A binder for this site has to satisfy two kinds of surface at once. Much of the site is greasy and aromatic, built from prolines, tyrosines and phenylalanines, and it rewards side chains that bury nonpolar area. Threaded through it are exposed backbone groups, asparagines and charged residues of both signs, which need hydrogen bonds or opposite charges. The target is a DUF985 domain-containing protein from Bacteroidota, and the binder is a 67-residue minibinder. Every structure and every ranking described here is computed, by a model that scores predicted interfaces; none is measured.

Target sequence: MQFSAIDYINNLKLLPHPEGGYYKETYRSSSLIEGNGEFPCGRAFATAIYFLIEANNFSAFHKIKSDETWHFYGGSALEVIELDVFGKLTSTVVGPDILNGQLLQYTVAAGNWFASRVLNGAPFSLVGCTVAPGFDFRDFEMAQRQDLLNSFPKYSDIITALTR
Starting binder sequence: NPDDYRPLTPEEEAQAKAFMRAFIRDERAKSGLPAEPTPEERAKDDRIYESFRDSYRRLLALERRAQ

Structure prediction before any mutation:
């Protein structure tokens, strides 16, 4: 059975997200962490969302303080692009074709800038994203295009494509 | 459908901004923060509006077709 992006958005009650695309939080741990030097107390142990991106949009470069694991659910494969603190760019394809280098799940390391887009010629991708310690808006930082270009001039084309 | 991506009217822009601010208020509540952002925080939030608007524009188009 194949569902359209519209089917998912309507039936899963997905909402717009600041990075681009649509989401719905499906899980937030009722237990809260004690806090430490990296995280104030009061964050959930974990959160999970549905996340949907269509071909005419993208998840713009952003970062958070927690690891974020992407899980493929449906639609087309999507590319996750990362820039780490050392200036290394990586591209990982999250999708169903395990025989051709796609991963069913992939973890973006805390502190990396990351963005995503549907592979060319594909209409949309639906994934799950888990964040542990759980997502907290205080940690969420959207990249400013010029700042990212100044920091990573080698990758100007992909930065321009995946920022607002 | 090209009509899904037409420029928003001023009224629709106001609705999109209100939606974004409600989203942020809800996220702040989950974090135990005061519901109203500081002026500095609000300025930062407003800079991400473009990303939010594109997805909201599509949501409005879907709602119109459902009516």
């Amino acid at each position: 059975m194949q569902f359209s992006a519209i089917d998912y958005i309507n039936n899963l009650k997905l909402l717009p997200h600041p990075e681009g695309g649509y989401y719905k939080e499906t899980y937030r741990s009722s237990s809260l962490i004690e806090g430490n030097g990296e995280f104030p107390c009061g964050r959930a142990f974990a959160t999970a969302i549905y996340f949907l991106i269509e071909a005419n949009n993208f998840s713009a470069f952003h970062k958070i303080k927690s690891d974020e694991t992407w899980h493929f659910y449906g639609g087309s494969a999507l590319e996750v692009i990362e820039l780490d603190v050392f200036g290394k760019l990586t591209s990982t394809v999250v999708g169903p074709d395990i025989l051709n280098g796609q991963l069913l799940q992939y973890t973006v390391a805390a502190g990396n800038w990351f963005a995503s887009r549907v592979l060319n010629g594909a209409p949309f991708s639906l994934v799950g994203c888990t964040v542990a310690p759980g997502f907290d808006f205080r940690d969420f930082e959207m990249a400013q295009r010029q700042d990212l270009l100044n920091s990573f001039p080698k990758y100007s084309d992909i930065i321009t494509a995946l920022t607002r | 459908n090209p009509d899904d991506y037409r420029p928003l009217t001023p009224e629709e822009e106001a609705q999109a901004k209100a939606f974004m601010r409600a989203f942020i208020r809800d996220e702040r509540a989950k974090s135990g923060l005061p519901a109203e952002p500081t002026p500095e925080e609000r300025a930062k939030d407003d800079r991400i509006y473009e990303s939010f608007r594109d997805s909201y524009r599509r949501l409005l188009a879907l709602e119109r077709r459902a009516q």

In the starting complex, two binder helices lie on the target. On helix 1, Phe19 and Phe23 pack around target Pro16, Pro18 and Tyr23, Ile24 and Glu27 lie on target Phe137, and Lys30 forms a salt bridge with target Glu25. On helix 2, Ile48, Ser51, Phe52 and Ser55 line the Pro16 to Tyr22 strand, while Arg58, Leu59 and Leu62 reach target Ile6, Ile9, Pro16 and Glu54. This design is the first baseline.

The first variant combines S31R, R47W, F52M and Y56E. It ranks far worse, and the baseline stands. In the baseline, Ser31 hydrogen-bonds to target Asp136, Phe52 packs on Pro16, His17 and Pro18, Tyr56 packs on Pro16, and Arg47 only grazes Gln144. The model does not settle on a reliable placement for the variant, so the loss cannot be assigned to any one of the four mutations.

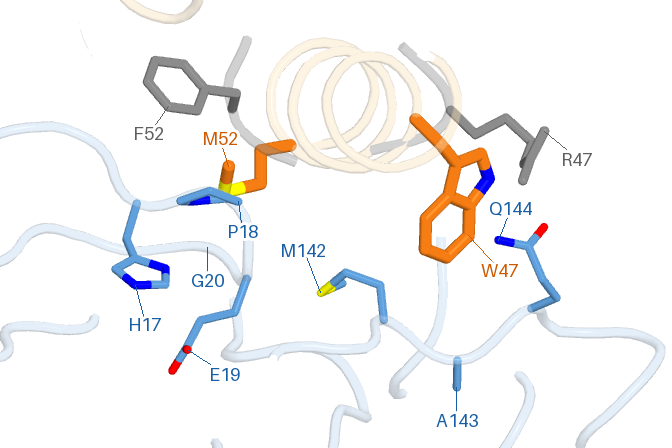
Close-up of F52M and R47W, with the variant laid onto the earlier design's pose, near target His17, Pro18, Met142 and Gln144 (old side chains gray, new ones orange, target residues blue). Throughout, dashed lines are the polar contacts of just the one model drawn; the text counts only contacts that most of the models share.

The next variant carries E27R alone, in the middle of helix 1. It is inferior by the score, and the baseline is kept. Glu27 packs on target Phe137, whereas Arg27 has no dependable modelled position. The reversal of charge is a likely cause, though there are no new contacts to confirm it.

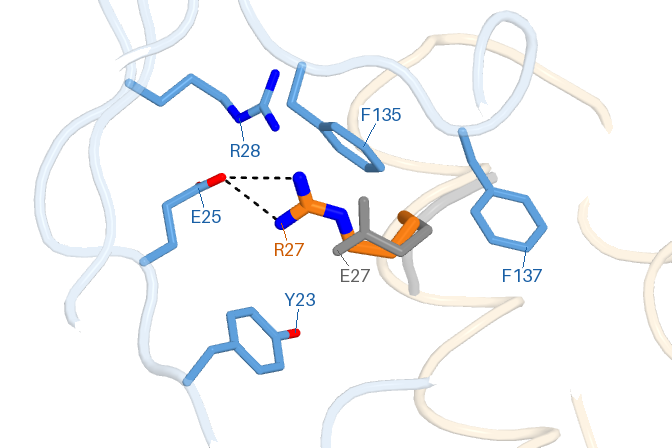
Close-up of E27R, with target Tyr23, Glu25, Arg28, Phe135 and Phe137.

F19T, S31H, R47T and S51W are then made together. The variant ranks worse, and the baseline does not change. Phe19 packs on target Pro16, and Ser51 hydrogen-bonds to the backbone of Pro18 and to Arg164. Threonine and tryptophan cannot reproduce these roles closely, but the new pose is again uncertain and the four effects remain entangled.

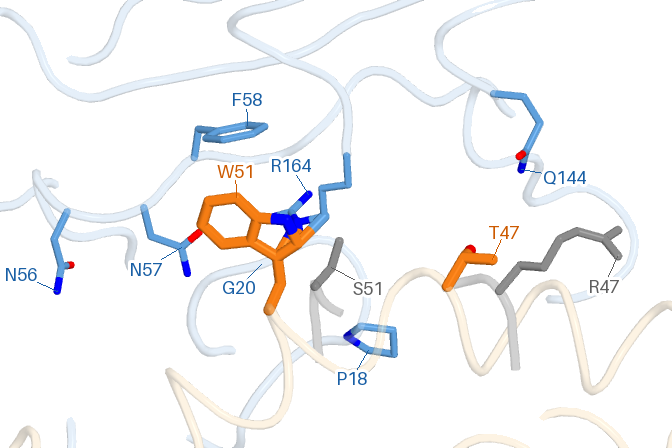
Close-up of S51W and R47T, with target Pro18, Asn56, Asn57, Gln144 and Arg164.

I48W is a single mutation on helix 2. The variant ranks better and becomes the new baseline. Ile48 packs on target Pro18 and Met142; Trp48 keeps both and adds Phe137 and Phe140. A broad aromatic side chain probably suits this nonpolar patch because it covers more of it. Ser51 also gains a hydrogen bond to the backbone of Gly20.

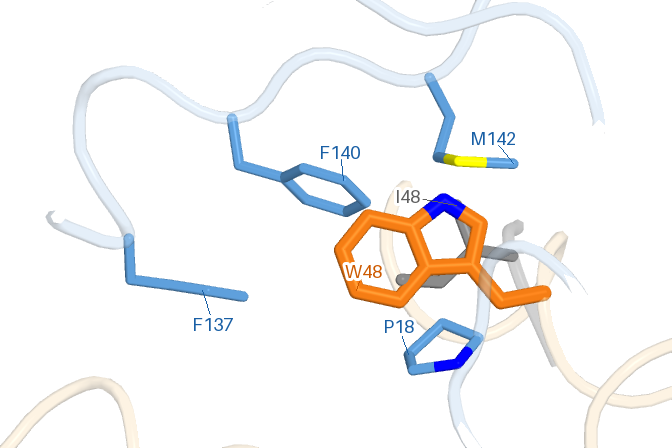
Close-up of I48W, with target Pro18, Phe137, Phe140 and Met142.

Y5W changes the loop ahead of helix 1. The score is essentially unchanged, and the mutation is not carried forward. Tyr5 both packs on target Asn56 and hydrogen-bonds to it; Trp5 keeps only the packing. The larger ring may offset the lost bond, or this edge may simply matter little to the prediction.

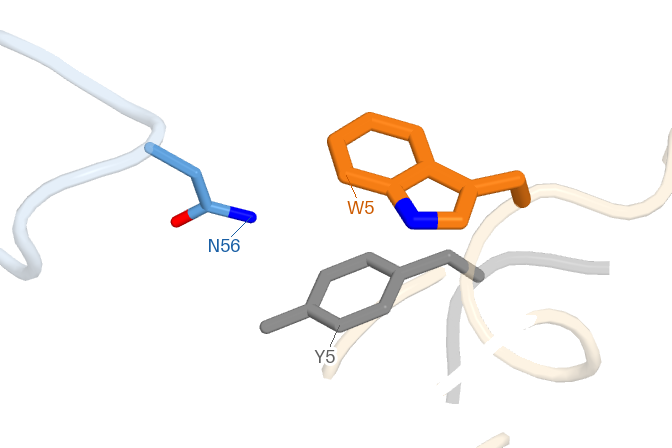
Close-up of Y5W, with target Asn56.

S55N lies at the centre of helix 2, against the glycine-containing strand. The modelled interaction gets much stronger, and Asn55 enters the baseline. Ser55 packs on target Pro16 and Tyr22, and its side chain hydrogen-bonds to the backbone of Gly21. Asn55 keeps that bond, adds side-chain bonds to the backbone of His17 and to Asn57, and packs on Gly20; the residue's own backbone stays bonded to Tyr22 throughout. The amide, larger than a hydroxyl and equally polar, plausibly serves more of the strand's exposed polar groups.

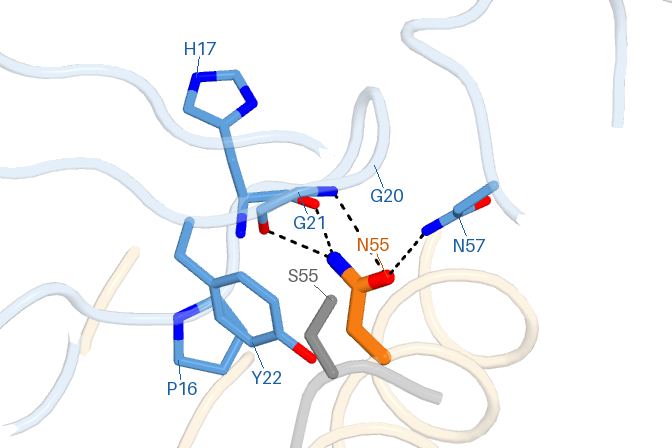
Close-up of S55N, with target Pro16, His17, Gly20, Gly21, Tyr22 and Asn57.

E27I, R47S, S51N and A66Y come as a set. This variant ranks far worse, leaving the baseline as it was. Glu27 now hydrogen-bonds to target Tyr23 and packs on Phe135 and Phe137; Ile27 retains only Phe137. Asn51 still bonds to the backbone of Pro18 but packs on Arg164 instead of Pro18, and Tyr66 gains packing on Ile6. Loss of the polar contact at position 27 may contribute, though nothing here isolates it.

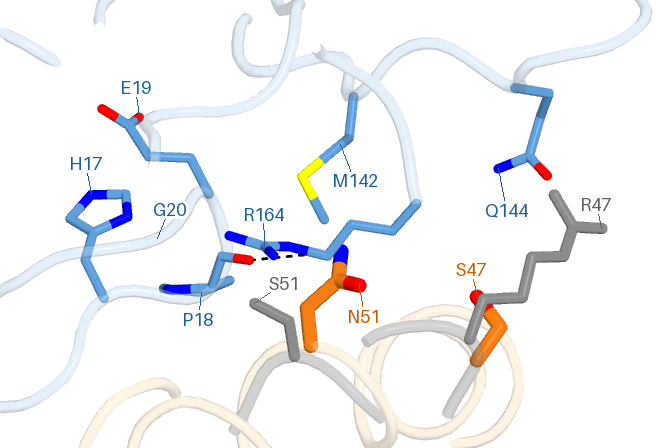
Close-up of S51N and R47S, with target His17, Pro18, Met142, Gln144 and Arg164.

R28N, on helix 1, is tested alone. It is far inferior by the score and is not retained. Binder Arg28 packs on target Phe137, while Asn28 makes only marginal contact with Phe137 and Arg138. The shorter side chain probably covers too little of the phenylalanine.

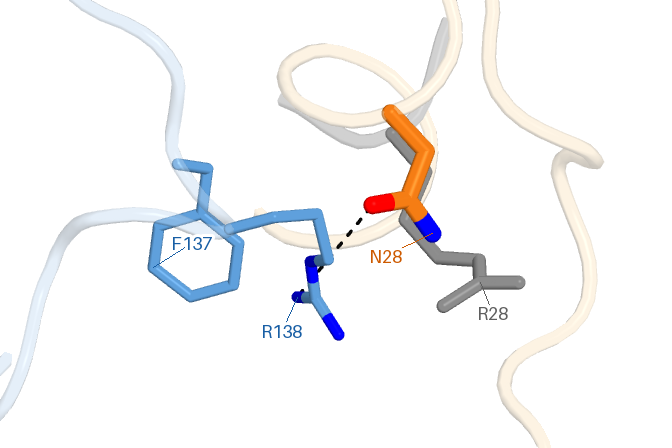
Close-up of R28N, with target Phe137 and Arg138.

L33G falls in the loop between the helices. The modelled interaction becomes much weaker, so Leu33 stays. Leu33 packs on target Arg138; Gly33, with no side chain, has no steady contact. Ser31 also loses its hydrogen bond to the backbone of Phe137, and new packing by Ile24, Ser51 and Leu59 does not make up the difference.

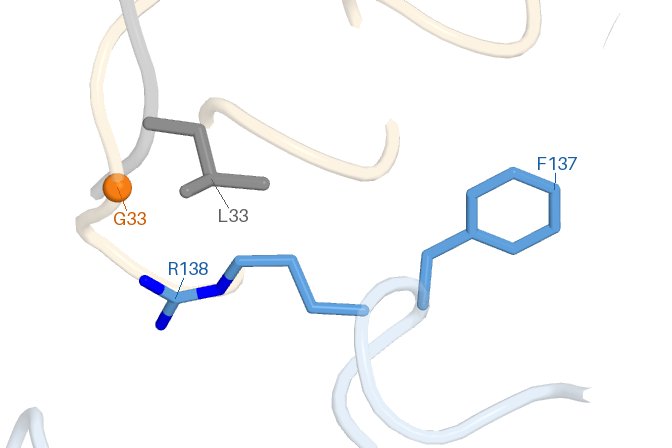
Close-up of L33G, with target Phe137 and Arg138.

F52S replaces an aromatic residue on helix 2. The result ranks far worse, and Phe52 is kept. Phe52 packs on target Pro16, His17 and Pro18, whereas Ser52 merely brushes Pro18 and Glu19. A small polar group is a poor substitute for a ring on this proline-rich surface, which probably explains much of the drop. Neighbouring Ser51 also loses its bond to the backbone of Pro18.

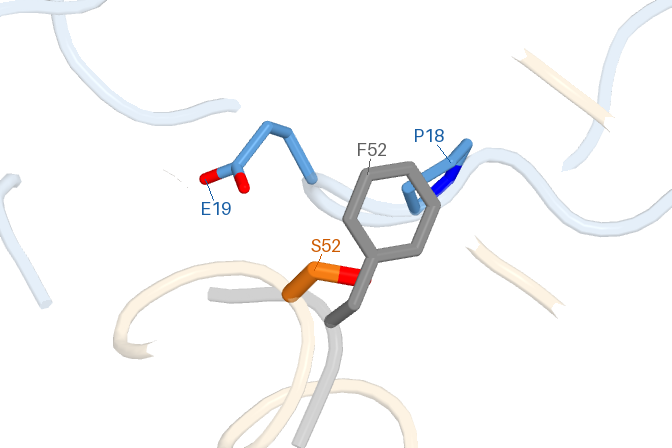
Close-up of F52S, with the old binder laid onto the new pose, near target Pro18 and Glu19.

E27D keeps the negative charge but shortens the side chain. Even so, the variant ranks far worse, and the baseline is unaltered. Glu27's hydrogen bond to target Tyr23 and its packing on Phe135 disappear. Asp27 instead bonds to the backbone of Phe137 and sits close to Asp136, which carries the same charge. Reduced reach and this repulsion are together a reasonable explanation.

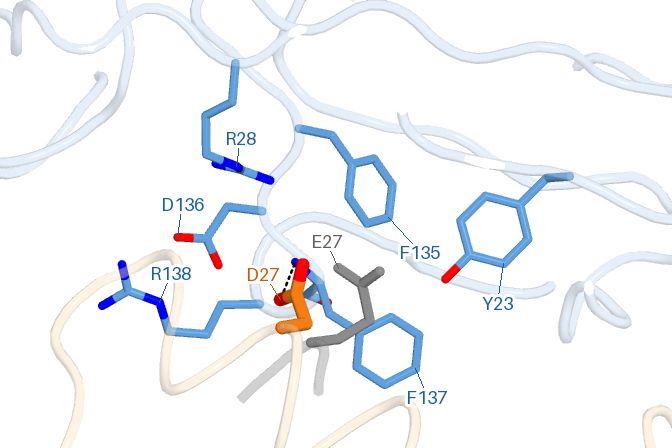
Close-up of E27D, with target Tyr23, Arg28, Phe135, Asp136 and Phe137.

F19Y adds one hydroxyl to a helix 1 ring. The variant ranks worse, and Phe19 remains. Both side chains pack on target Leu15 and Pro16, and Asn55 even gains packing on Pro16 and Tyr22, while Ser51 loses its packing on Pro18. These contacts do not clearly explain the result.

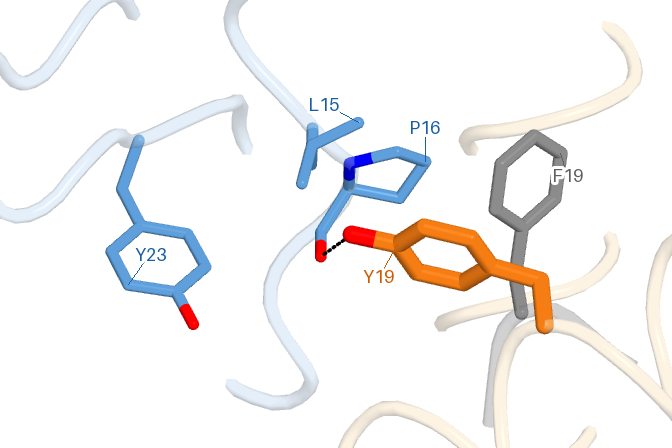
Close-up of F19Y, with target Leu15, Pro16 and Tyr23.

R47L, N55R, L59W and L62M are combined on helix 2. By the score the variant is far inferior, and none of the four is adopted. Arg55 makes more contacts than Asn55, including a new bond to the backbone of Pro18, but it also lies near target Arg164, a like charge. Trp59 abandons Ile9 and Tyr22 for Leu14, Leu15 and Pro16, and Met62 still packs on Ile6. The added positive charge may be costly, but the set does not separate it from the shift at position 59.

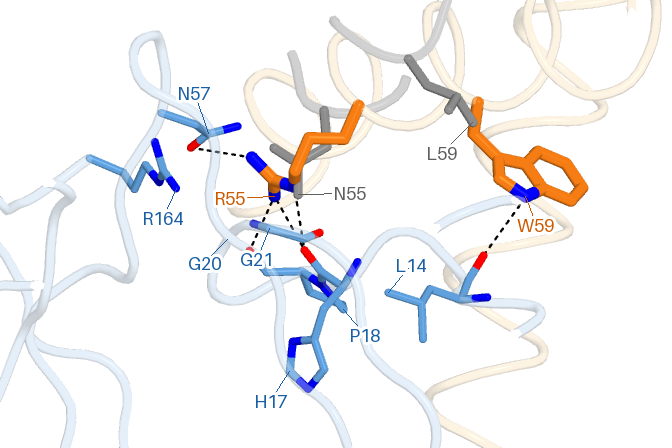
Close-up of N55R and L59W, with target Leu14, His17, Pro18, Gly21, Asn57 and Arg164.

D26Q, K30Q, S31N and E63R fall mostly on helix 1. The modelled interaction gets much weaker, and the baseline is retained. Lys30 forms a salt bridge with target Glu25, which the uncharged Gln30 cannot; it bonds to Arg28 instead. Ser31 gives up its side-chain bond to the backbone of Phe137 and its backbone bond to Arg138, with Asn31 packing on Asp136. Loss of the salt bridge is a plausible contributor, not a proven one.

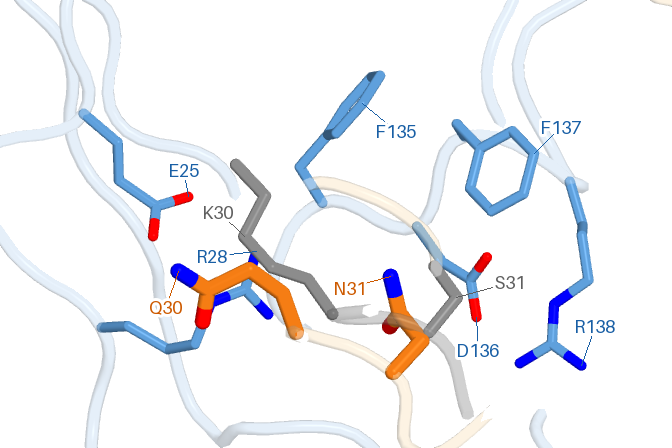
Close-up of S31N and K30Q, with target Glu25, Arg28, Asp136, Phe137 and Arg138.

R28M, D45F, R58M and L62W form another set, and it ranks far worse. The baseline is unchanged. Met28 still packs on target Phe137, Phe45 packs there more firmly than Asp45, and Trp62 adds Ala5 and Ile9 to the contacts of Leu62. Arg58, however, hydrogen-bonds to Asn56 through both its side chain and its backbone atoms, and Met58 keeps only packing on Asn57. Extra nonpolar contact evidently does not compensate here, perhaps because those polar bonds are lost.

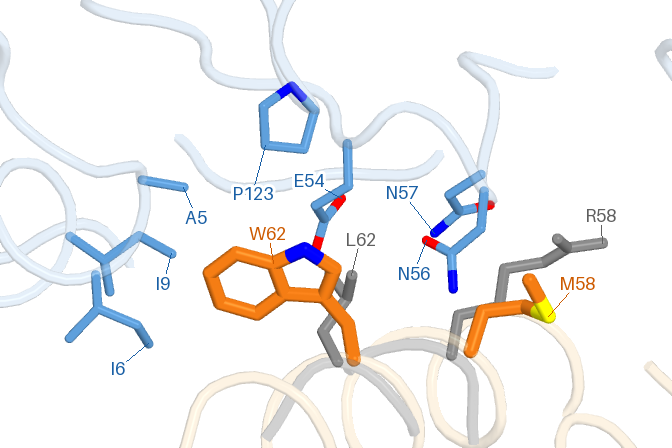
Close-up of L62W and R58M, with the old binder laid onto the new pose, near target Ala5, Ile6, Ile9, Glu54, Asn56 and Asn57.

R58N, L59R, L62I and A66T are also made together. The variant is far inferior by the score and is set aside. Asn58 holds one bond to target Asn56 but loses the bond to that residue's backbone and the packing on Asn57. Arg59 still packs on Ile9 and Tyr22 and gains a bond to Asn10, but its backbone bond to Tyr22 is gone. Ile62 matches the contacts of Leu62. The shorter side chain at position 58 may matter, though the mutations cannot be separated.

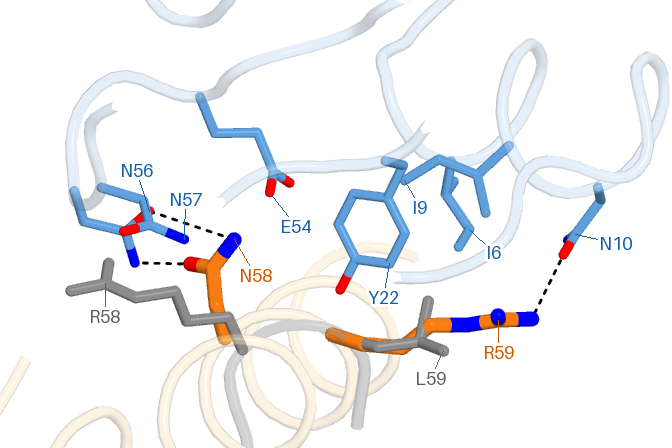
Close-up of L59R and R58N, with target Ile9, Asn10, Tyr22, Glu54, Asn56 and Asn57.

M20Y, K44R, D45E and A66S are mostly conservative changes. This variant ranks better and replaces the baseline. Position 20 has no steady target contact before or after. Arg44 comes marginally close to target Phe137, Arg138 and Phe140, Glu45 packs on Phe137 where Asp45 only grazes it, and Ser66 packs on Ile6. Some contacts vanish, including Ser51's bond to the backbone of Pro18. The longer Glu45 may help, but the credit belongs to the set.

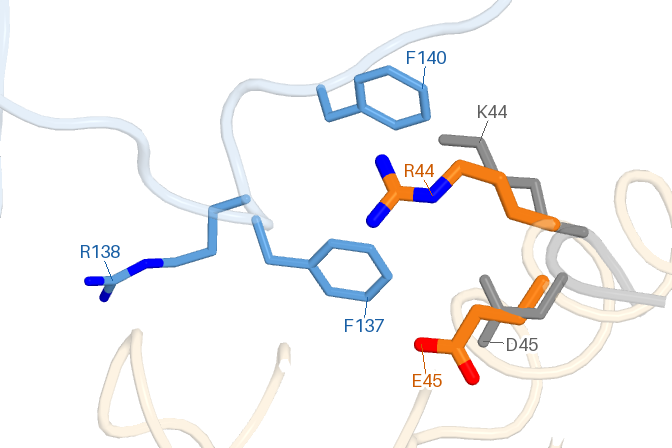
Close-up of K44R and D45E, with target Phe137, Arg138 and Phe140.

W48A removes the large ring from helix 2. The variant ranks far worse, and Trp48 stays. Trp48 packs on target Pro18, Phe137, Phe140 and Met142; Ala48 has no steady contact, and Glu45 loses its packing on Phe137 as well. The likely reason is the large nonpolar surface left uncovered.

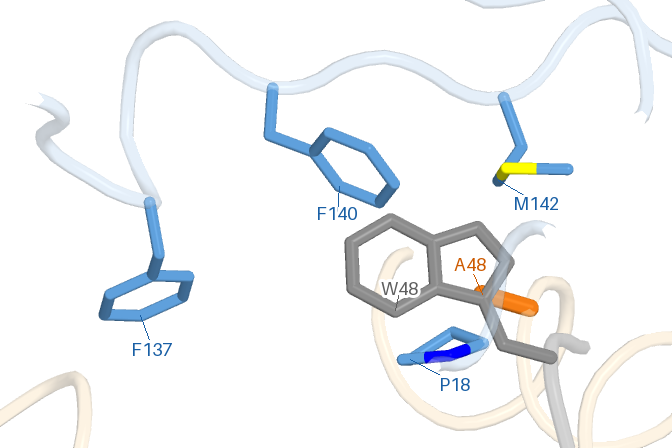
Close-up of W48A, with target Pro18, Phe137, Phe140 and Met142.

L33A, N55M, R58Y and L62Y are combined last. The modelled interaction is much weaker, and the baseline holds. Ala33 keeps packing on target Phe137 and Arg138. Met55 loses every side-chain hydrogen bond made by Asn55, to the backbone of His17 and Gly21 and to Asn57, while Tyr58 and Tyr62 make only marginal contacts. A nonpolar side chain at position 55 cannot meet the strand's polar groups, a probable but unisolated cause.

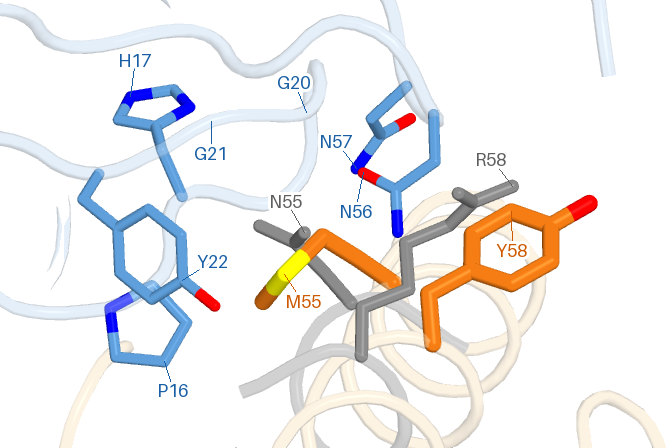
Close-up of N55M and R58Y, with target His17, Gly21, Tyr22, Asn56 and Asn57.

The best design overall is therefore the variant with M20Y, K44R, D45E and A66S, built on I48W and S55N. It ranks far better than the starting design, with a confidently predicted interface.

Final binder sequence: NPDDYRPLTPEEEAQAKAFYRAFIRDERAKSGLPAEPTPEERAREDRWYESFRDNYRRLLALERRSQ

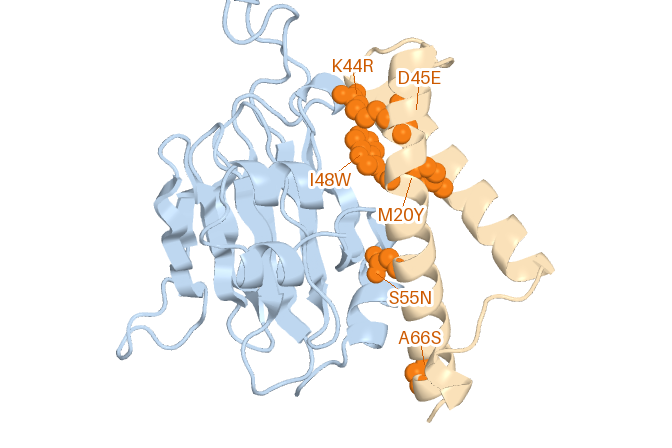
The whole final complex, with the target in pale blue, the binder in pale orange and the side chains that differ from the start as orange spheres.

Taken together, the predictions favor a binder that meets this target with nonpolar bulk at some positions and precise polarity at others. Position 48 is best served by a large aromatic side chain over target Pro18, Phe137, Phe140 and Met142: tryptophan outranks isoleucine, and alanine fares very poorly. Position 52 needs its phenylalanine on Pro16 and Pro18, and serine should be avoided. Phenylalanine is also preferred to tyrosine at position 19, and leucine to glycine at position 33.

Position 55 calls for a compact polar side chain that reaches the backbone of His17 and Gly21. Asparagine clearly outranks serine, while arginine and methionine appear only in sets that rank far worse. Position 27 favors glutamate, with both its charge and its length: arginine and aspartate each lose alone. Position 28 favors arginine over the shorter asparagine.

Other lessons are less certain because the mutations came together. Keeping Lys30 opposite target Glu25, Ser31 near Phe137, Arg58 at Asn56 and Leu59 against Ile9 and Tyr22 is prudent, since every set that alters them ranks worse. Glutamate at position 45 and serine at position 66 belong to a favorable set but are untested alone. Position 5 tolerates either tyrosine or tryptophan. More contacts do not by themselves mean a better rank: what the predictions penalize most consistently is losing aromatic cover near Pro18 and Phe137, or shortening or reversing the charge at position 27.